User: The target is a bacterial P-type Cu(+) transporter: MTPVKLKITGMTCAHCARTVERALKNVPGVEKVRVNYLKKEAEVHGEATPEALAAAVEAAGYGASPRGA

The starting antibody Fv is: VH: QVQLVQSGAEVKKPGASVKVSCKASGYTSDDARLSWVRQAPGQGLEWMGVIIDSVHIKYAQKLQGRVTMTTDTSTSTAYMELRSLRSDDTAVYYCARTEDGDKQVWGQGTTVTVSS VL: DIQMTQSPSSLSASVGDRVTITCRASEDIYDPLSWYQQKPGKAPKLLIYAASTLQTGVPSRFSGSGSGTDFTLTISSLQPEDFATYYCQQSLGRSTFGQGTKLEIK

Modelled complex:
Amino acid sequence: MTPVKLKITGMTCAHCARTVERALKNVPGVEKVRVNYLKKEAEVHGEATPEALAAAVEAAGYGASPRGA
Amino acid sequence: QVQLVQSGAEVKKPGASVKVSCKASGYTSDDARLSWVRQAPGQGLEWMGVIIDSVHIKYAQKLQGRVTMTTDTSTSTAYMELRSLRSDDTAVYYCARTEDGDKQVWGQGTTVTVSS
Amino acid sequence: DIQMTQSPSSLSASVGDRVTITCRASEDIYDPLSWYQQKPGKAPKLLIYAASTLQTGVPSRFSGSGSGTDFTLTISSLQPEDFATYYCQQSLGRSTFGQGTKLEIK
Repeated sequence: MTPVKLKITGMTCAHCARTVERALKNVPGVEKVRVNYLKKEAEVHGEATPEALAAAVEAAGYGASPRGA
Repeated sequence: QVQLVQSGAEVKKPGASVKVSCKASGYTSDDARLSWVRQAPGQGLEWMGVIIDSVHIKYAQKLQGRVTMTTDTSTSTAYMELRSLRSDDTAVYYCARTEDGDKQVWGQGTTVTVSS
Repeated sequence: DIQMTQSPSSLSASVGDRVTITCRASEDIYDPLSWYQQKPGKAPKLLIYAASTLQTGVPSRFSGSGSGTDFTLTISSLQPEDFATYYCQQSLGRSTFGQGTKLEIK
């Protein structure tokens, strides 16, 4: 299963990445999350849709868009 | 360094709209967060909303439907429009920008007075 | 929306005192919590973000602690320039401020 990659905007410090990570981990079907503050990206493994993942990031107060789709 | 300069004071009647501008100078990034915060006389701070990369917007629930936040990237200016004004919208309105690398800058504030 | 309740609403203290101000979130926010100082007629100044990280240029007598729902701002030895109003702000989803704590000279 190919992981979902998201571009994340609005992360202004490294600690913001923890908030995004927690939001993504709480989505049903998510198995593993990696948030890279310097690249402004998230990589998500599991069964969650890109739309559900983006919605979770936006609910946490950040911007998200699919990368390399 | 980023500086934020806001438009001048406004006096409005109930039912009107107001549009406050916030012009940024200096370096800006598309990961920055631009927030609007208001403060009624003698009261605390009230978060109004945030816009990120000119696209991702979230408004305070109380203001949903009455507020619009936009940006004009060609002039590095952000706008906050509040519609259907009432007397309890009288406040100082601030824009605040948090840049990548945890730098935060505030505008000087714009006084909006709503009176009949 | 997540409500932030600050305590106390006001307090009087003397130069040199240790002061604590608390904020409680109505829901678990984990750690996107900021503390601000505001003096009359001025925009707020960020002191602490991410619950405990000191903003550049802020004196080390200021510290923040907590996670989840309960957060504390501490000033270890109060200085004359610290008399101001302090606000917490949570930044999970739709952000909210606490109602403020006015710190006055005794």

How does it sit on the target?

Advisor: All structures and outcomes here come from computation, not from measured binding. H: and L: mark the heavy and light chains, each numbered sequentially, and unprefixed residues are the target's.

The heavy-chain loops cover the target's Gly10–Cys13 and Gly61–Tyr62 loops, with H:Asp100 reaching Tyr37 and Lys40. The light chain meets Cys13 and the helical residues His15, Arg22 and Ala60. Each step is compared with the parent sequence, the best design so far.

User: What does L:Tyr49Val do?

Advisor: Predicted binding is essentially unchanged, so the parent sequence stays. The framework tyrosine rests against Cys13, whereas valine touches His15, apparently an even trade.

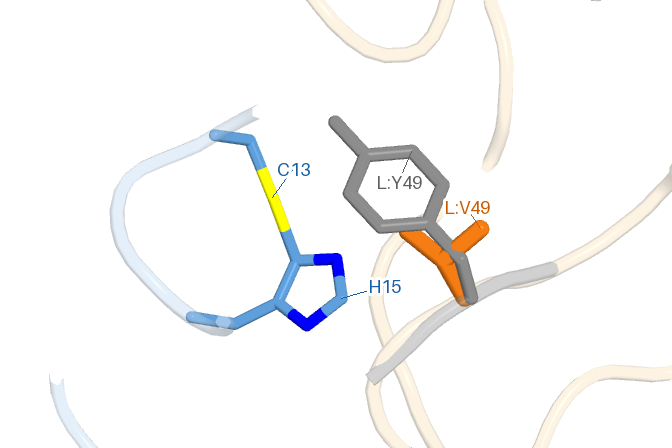
L:Tyr49Val near Cys13 and His15, with the old side chain gray, the new one orange and target residues blue. Throughout, dashed lines are the polar contacts of just the one model drawn; the description keeps to bonds found in a majority of the models.

User: What about H:Ile52Phe?

Advisor: It is expected to reduce affinity sharply and is dropped. In CDR-H2, isoleucine fits against Thr9, Gly10 and Tyr62. With phenylalanine, no reliable complex is predicted, perhaps because the rigid ring crowds these loops.

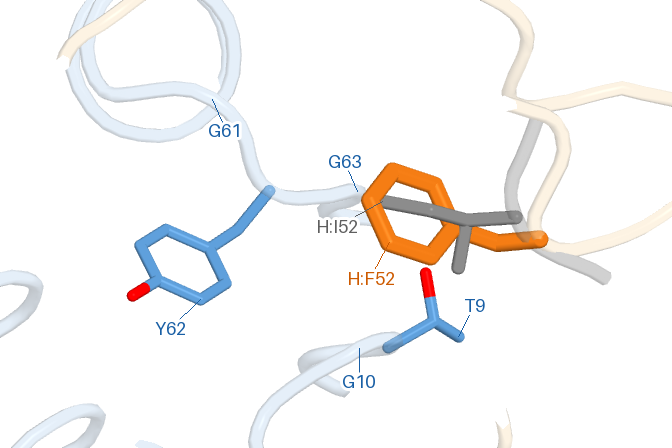
H:Ile52Phe beside Thr9, Gly10 and Tyr62.

User: And H:His56Ser?

Advisor: Predicted binding is greatly reduced, so histidine stays. It hydrogen-bonds to Glu58 and lies against Gly63. The variant cannot be placed with confidence, and serine is probably too short to bridge that gap.

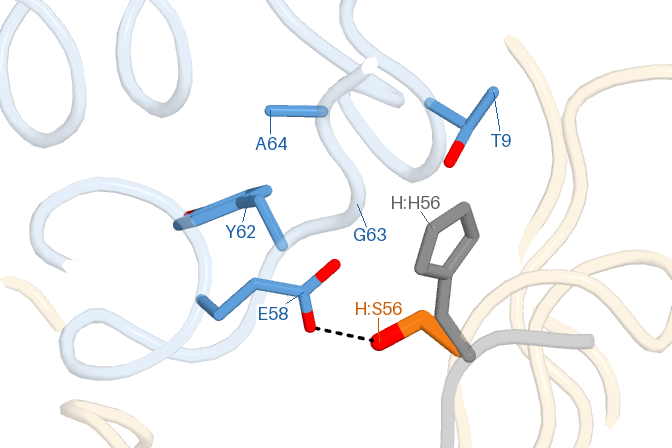
H:His56Ser with Glu58, Gly63 and Ala64.

User: How does H:Arg33Ser fare?

Advisor: A large loss of affinity is expected, and the mutation is discarded. This CDR-H1 arginine lies along Gly10 and Thr12 and hydrogen-bonds to the Gly61 backbone. Serine presumably cannot span both loops, and the variant's placement is uncertain.

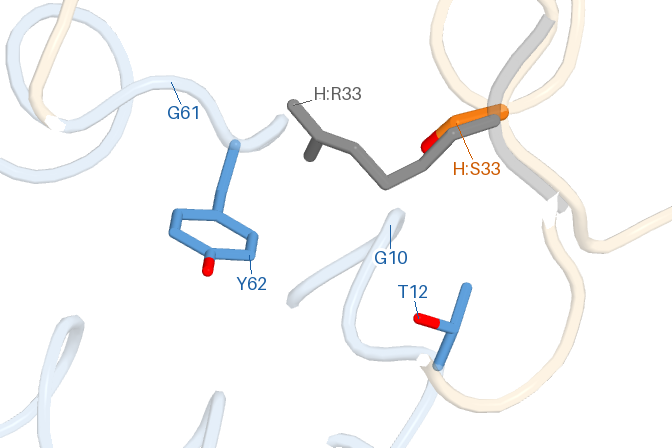
H:Arg33Ser overlaid on the parent's pose, near Gly10, Thr12 and Gly61.

User: What happens with H:Asp102Gly?

Advisor: Predicted binding is improved, and this becomes the parent sequence. Glycine preserves the CDR-H3 backbone hydrogen bond to Thr12 while giving up aspartate's contact with Cys13. It may let the loop settle more easily, or avoid the cost of partly burying a charge.

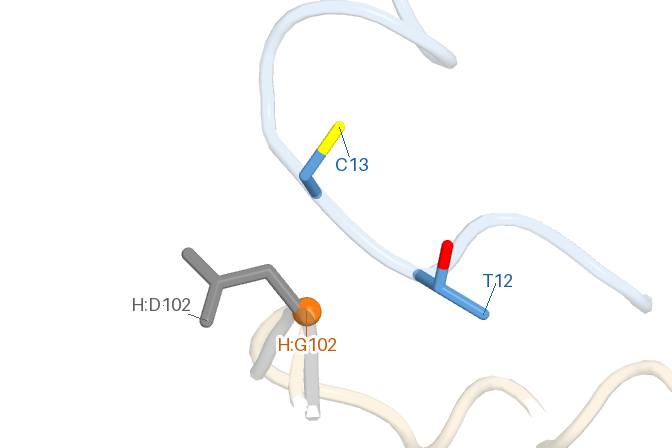
H:Asp102Gly next to Thr12 and Cys13.

User: And L:Tyr30Lys together with L:Asp31Lys?

Advisor: The pair is expected to reduce affinity severely, and neither is kept. In the parent, L:Tyr30 leans on Arg22, while L:Asp31 forms salt bridges with Arg18 and Arg22. The variant has no dependable binding mode. Repulsion between lysines and arginines is plausible, though this step cannot separate the mutations.

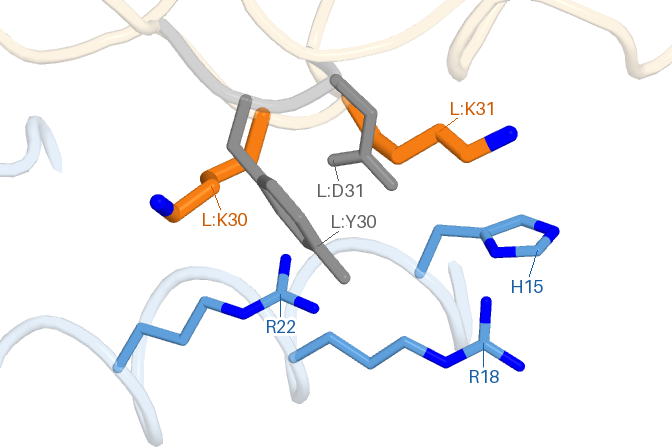
L:Tyr30Lys and L:Asp31Lys with His15, Arg18 and Arg22.

User: What does H:Arg33His give?

Advisor: Predicted binding is far weaker, so arginine remains. It now hydrogen-bonds to the backbones of Gly10 and Gly61, while histidine yields no convincing complex. Like serine, histidine is shorter and mostly uncharged, suggesting that arginine's reach and hydrogen-bond donors matter.

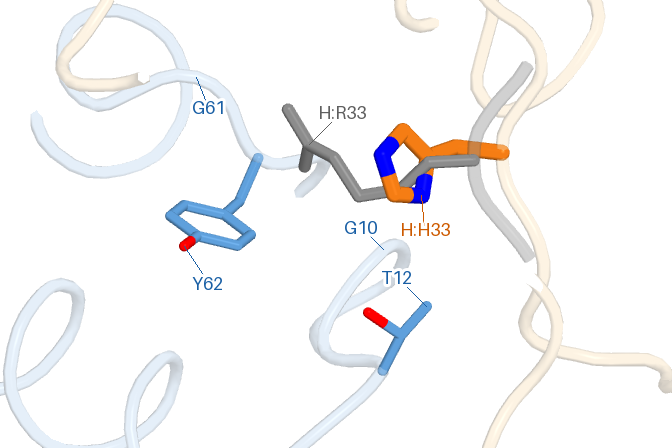
H:Arg33His among Gly10, Thr12 and Gly61.

User: How about L:Asp31Thr?

Advisor: This greatly reduces predicted binding and is set aside. Neutral threonine cannot replace the salt bridges to Arg18 and Arg22, and the modelled docking becomes unreliable. Together with the lysine pair, this points to a preference for negative charge here.

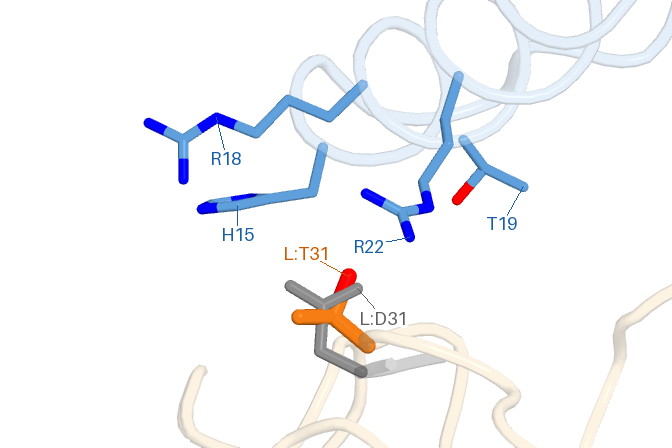
L:Asp31Thr near Arg18, Thr19 and Arg22.

User: And H:Ile52Leu?

Advisor: It is expected to enhance affinity and joins the parent sequence. Leucine stays against Tyr62 but loses isoleucine's contacts with Thr9 and Gly10, so the contacts alone do not explain the gain. Branching farther from the backbone might make for an easier fit.

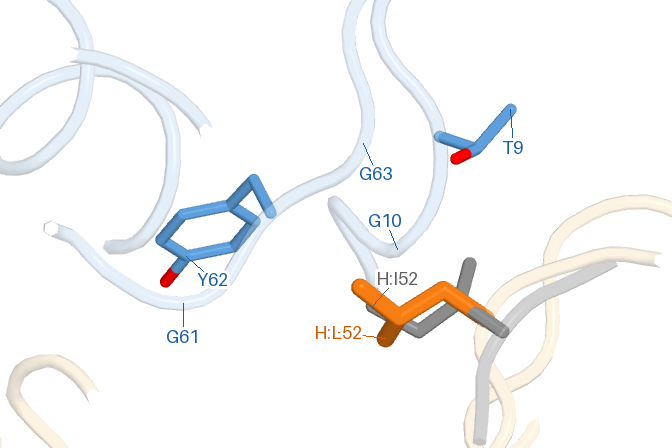
H:Ile52Leu beside Thr9, Gly10 and Tyr62.

User: What follows from L:Gly93Ser?

Advisor: Predicted binding is reduced, and glycine is retained. Its backbone hydrogen-bonds to that of Ala60, whereas serine shifts the bond to Ala59 and presses against that residue. Adding a side chain may nudge CDR-L3 out of a better alignment.

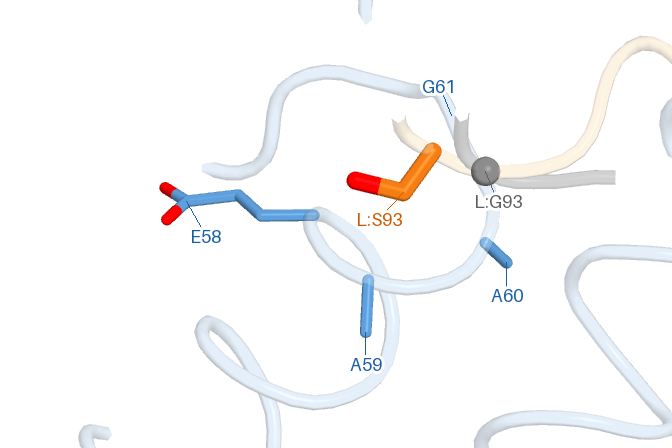
L:Gly93Ser alongside Ala59 and Ala60.

User: What about H:Lys58Leu with L:Ala50Tyr?

Advisor: Together they improve predicted binding, and both are carried forward. H:Leu58 trades lysine's hydrogen bond to the Glu58 backbone for contact with Gly61. In CDR-L2, alanine touches only His15, while tyrosine nestles against Cys13, His15 and Cys16 and hydrogen-bonds to Thr19 and Tyr62. The ring seems to fill unused space, but the gain cannot be assigned to either mutation alone.

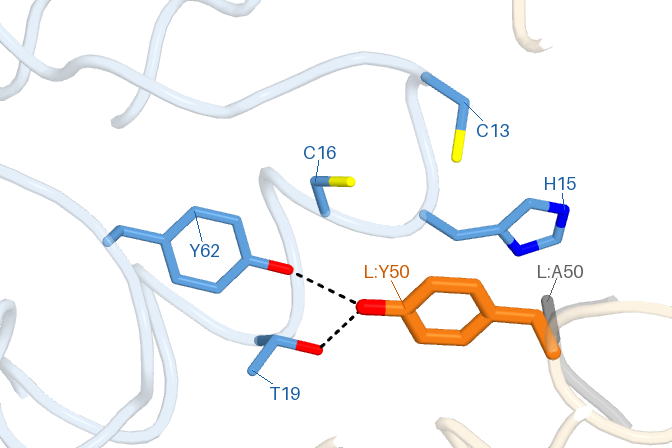
L:Ala50Tyr with Cys13, His15, Cys16, Thr19 and Tyr62.

User: How does H:Leu52Trp do?

Advisor: Affinity is expected to fall, so leucine stays. Tryptophan keeps the Tyr62 contact, adds Thr9, Gly10 and Gly61, and hydrogen-bonds to Thr9. The H:Gly101 backbone also gains a bond to Tyr37. However, H:His56 loses its bond to Glu58, H:Asp31 its packing against Lys40, and H:Asp53 its packing against Thr9. As with phenylalanine, a bulky ring seems to disturb the surrounding fit.

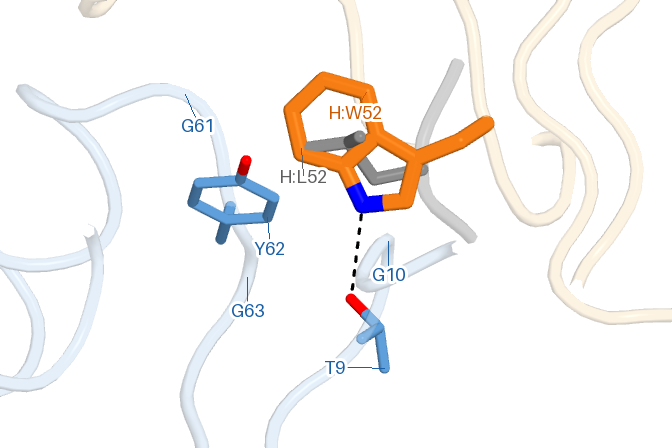
H:Leu52Trp amid Thr9, Gly10, Gly61 and Tyr62.

User: And L:Tyr50Phe?

Advisor: Predicted binding is about the same, and the parent sequence keeps tyrosine. Phenylalanine still sits against Cys13, His15 and Cys16 but cannot hydrogen-bond to Thr19 or Tyr62. Those bonds seem to add little, perhaps because they only replace bonds to water.

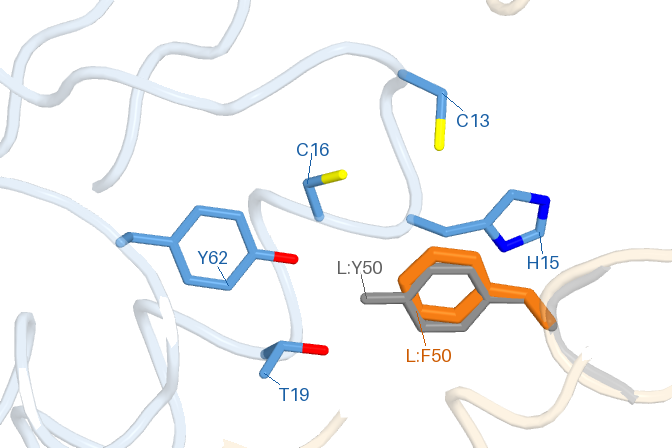
L:Tyr50Phe near Cys13, His15, Cys16, Thr19 and Tyr62.

User: What do H:Asp100Glu and L:Leu92Val do together?

Advisor: They reduce predicted binding, and neither is adopted. Glutamate preserves aspartate's hydrogen bond and packing with Tyr37 and its salt bridge to Lys40. L:Leu92 grazes Thr19 and Ala60, while valine grazes Ala59 and Ala60. Such similar contacts reveal neither the cause nor which mutation is responsible.

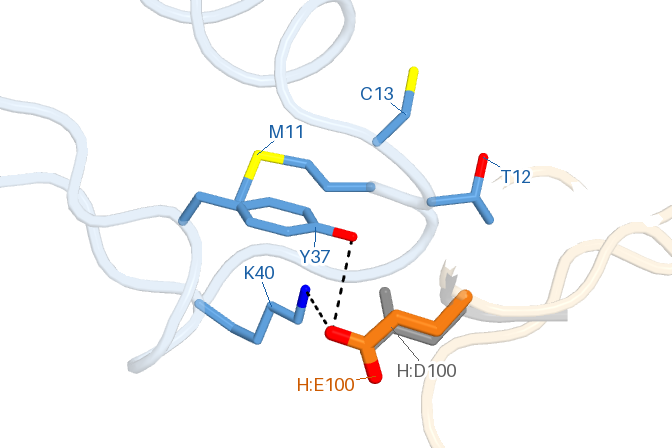
H:Asp100Glu with Thr12, Tyr37 and Lys40.

User: How about H:Ala32Thr?

Advisor: No real change in affinity is expected, so alanine remains. Either residue only brushes Gly10 and Thr12, which probably leaves little to gain or lose.

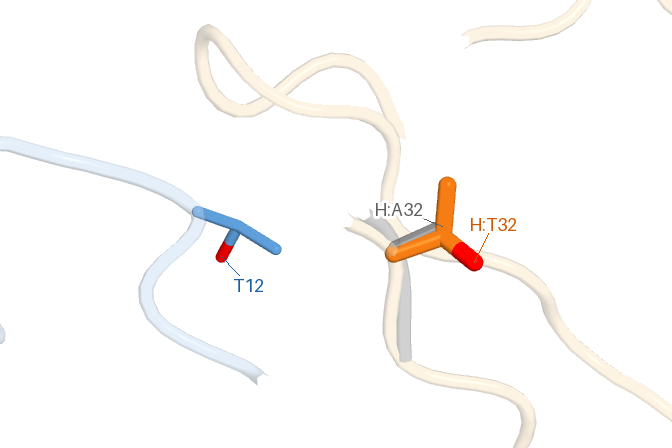
H:Ala32Thr next to Thr12.

User: And L:Tyr50Asn?

Advisor: Predicted binding is reduced, and tyrosine stays. Asparagine touches only His15, losing the cysteine contacts and the bonds to Thr19 and Tyr62. Nearby, L:Thr53 also loses its hydrogen bond to His15. Since phenylalanine is tolerated, the aromatic ring appears to be what counts.

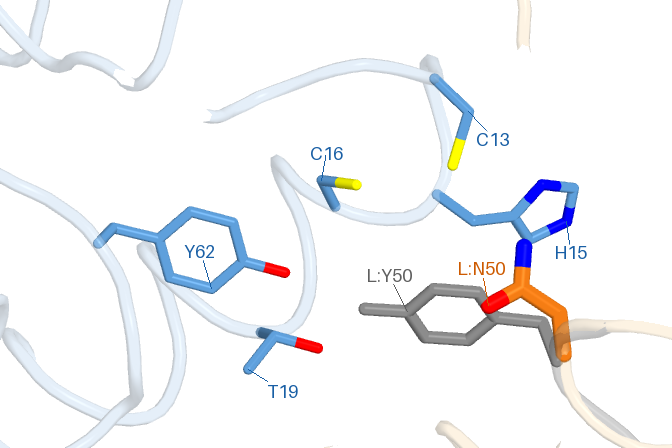
L:Tyr50Asn beside Cys13, His15 and Cys16.

User: Which design comes out best overall?

Advisor: It combines H:Ile52Leu, H:Lys58Leu, H:Asp102Gly and L:Ala50Tyr, and its predicted binding is greatly improved over the start, with a confidently modelled interface.

Its sequence is: VH: QVQLVQSGAEVKKPGASVKVSCKASGYTSDDARLSWVRQAPGQGLEWMGVILDSVHILYAQKLQGRVTMTTDTSTSTAYMELRSLRSDDTAVYYCARTEDGGKQVWGQGTTVTVSS VL: DIQMTQSPSSLSASVGDRVTITCRASEDIYDPLSWYQQKPGKAPKLLIYYASTLQTGVPSRFSGSGSGTDFTLTISSLQPEDFATYYCQQSLGRSTFGQGTKLEIK

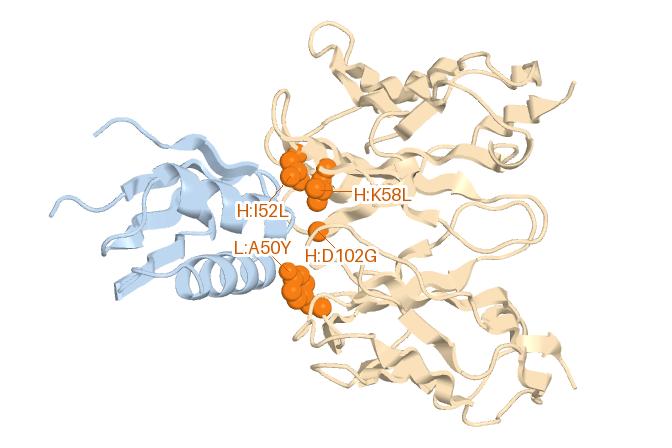
The whole final complex, with the target pale blue, the binder pale orange and side chains that differ from the start as orange spheres.

User: What does this target want from a binder?

Advisor: The predictions favor hydrogen bonds to its exposed backbone. H:Arg33 links Gly10 and Gly61, H:Gly101 and H:Gly102 pair with Thr12, and L:Gly93 pairs with Ala60. H:His56 adds bonds to Glu58 and the Ala64 backbone, while H:Asp100 engages Tyr37 and Lys40.

For packing, they favor an aromatic ring at L:50, against Cys13, His15 and Cys16, and a medium aliphatic side chain at H:52, preferably leucine, against Tyr62. H:Leu58 fits, although its own contribution is untested. Aspartate is preferred at L:31 near the target's arginines, though its salt bridges appear in earlier models and not in the final one.

They argue against shortening H:Arg33 or H:His56, putting aromatics at H:52 or serine at L:93, and removing or reversing the negative charge in CDR-L1. Extra contacts alone do not ensure better predicted binding, especially when they displace those of neighboring residues.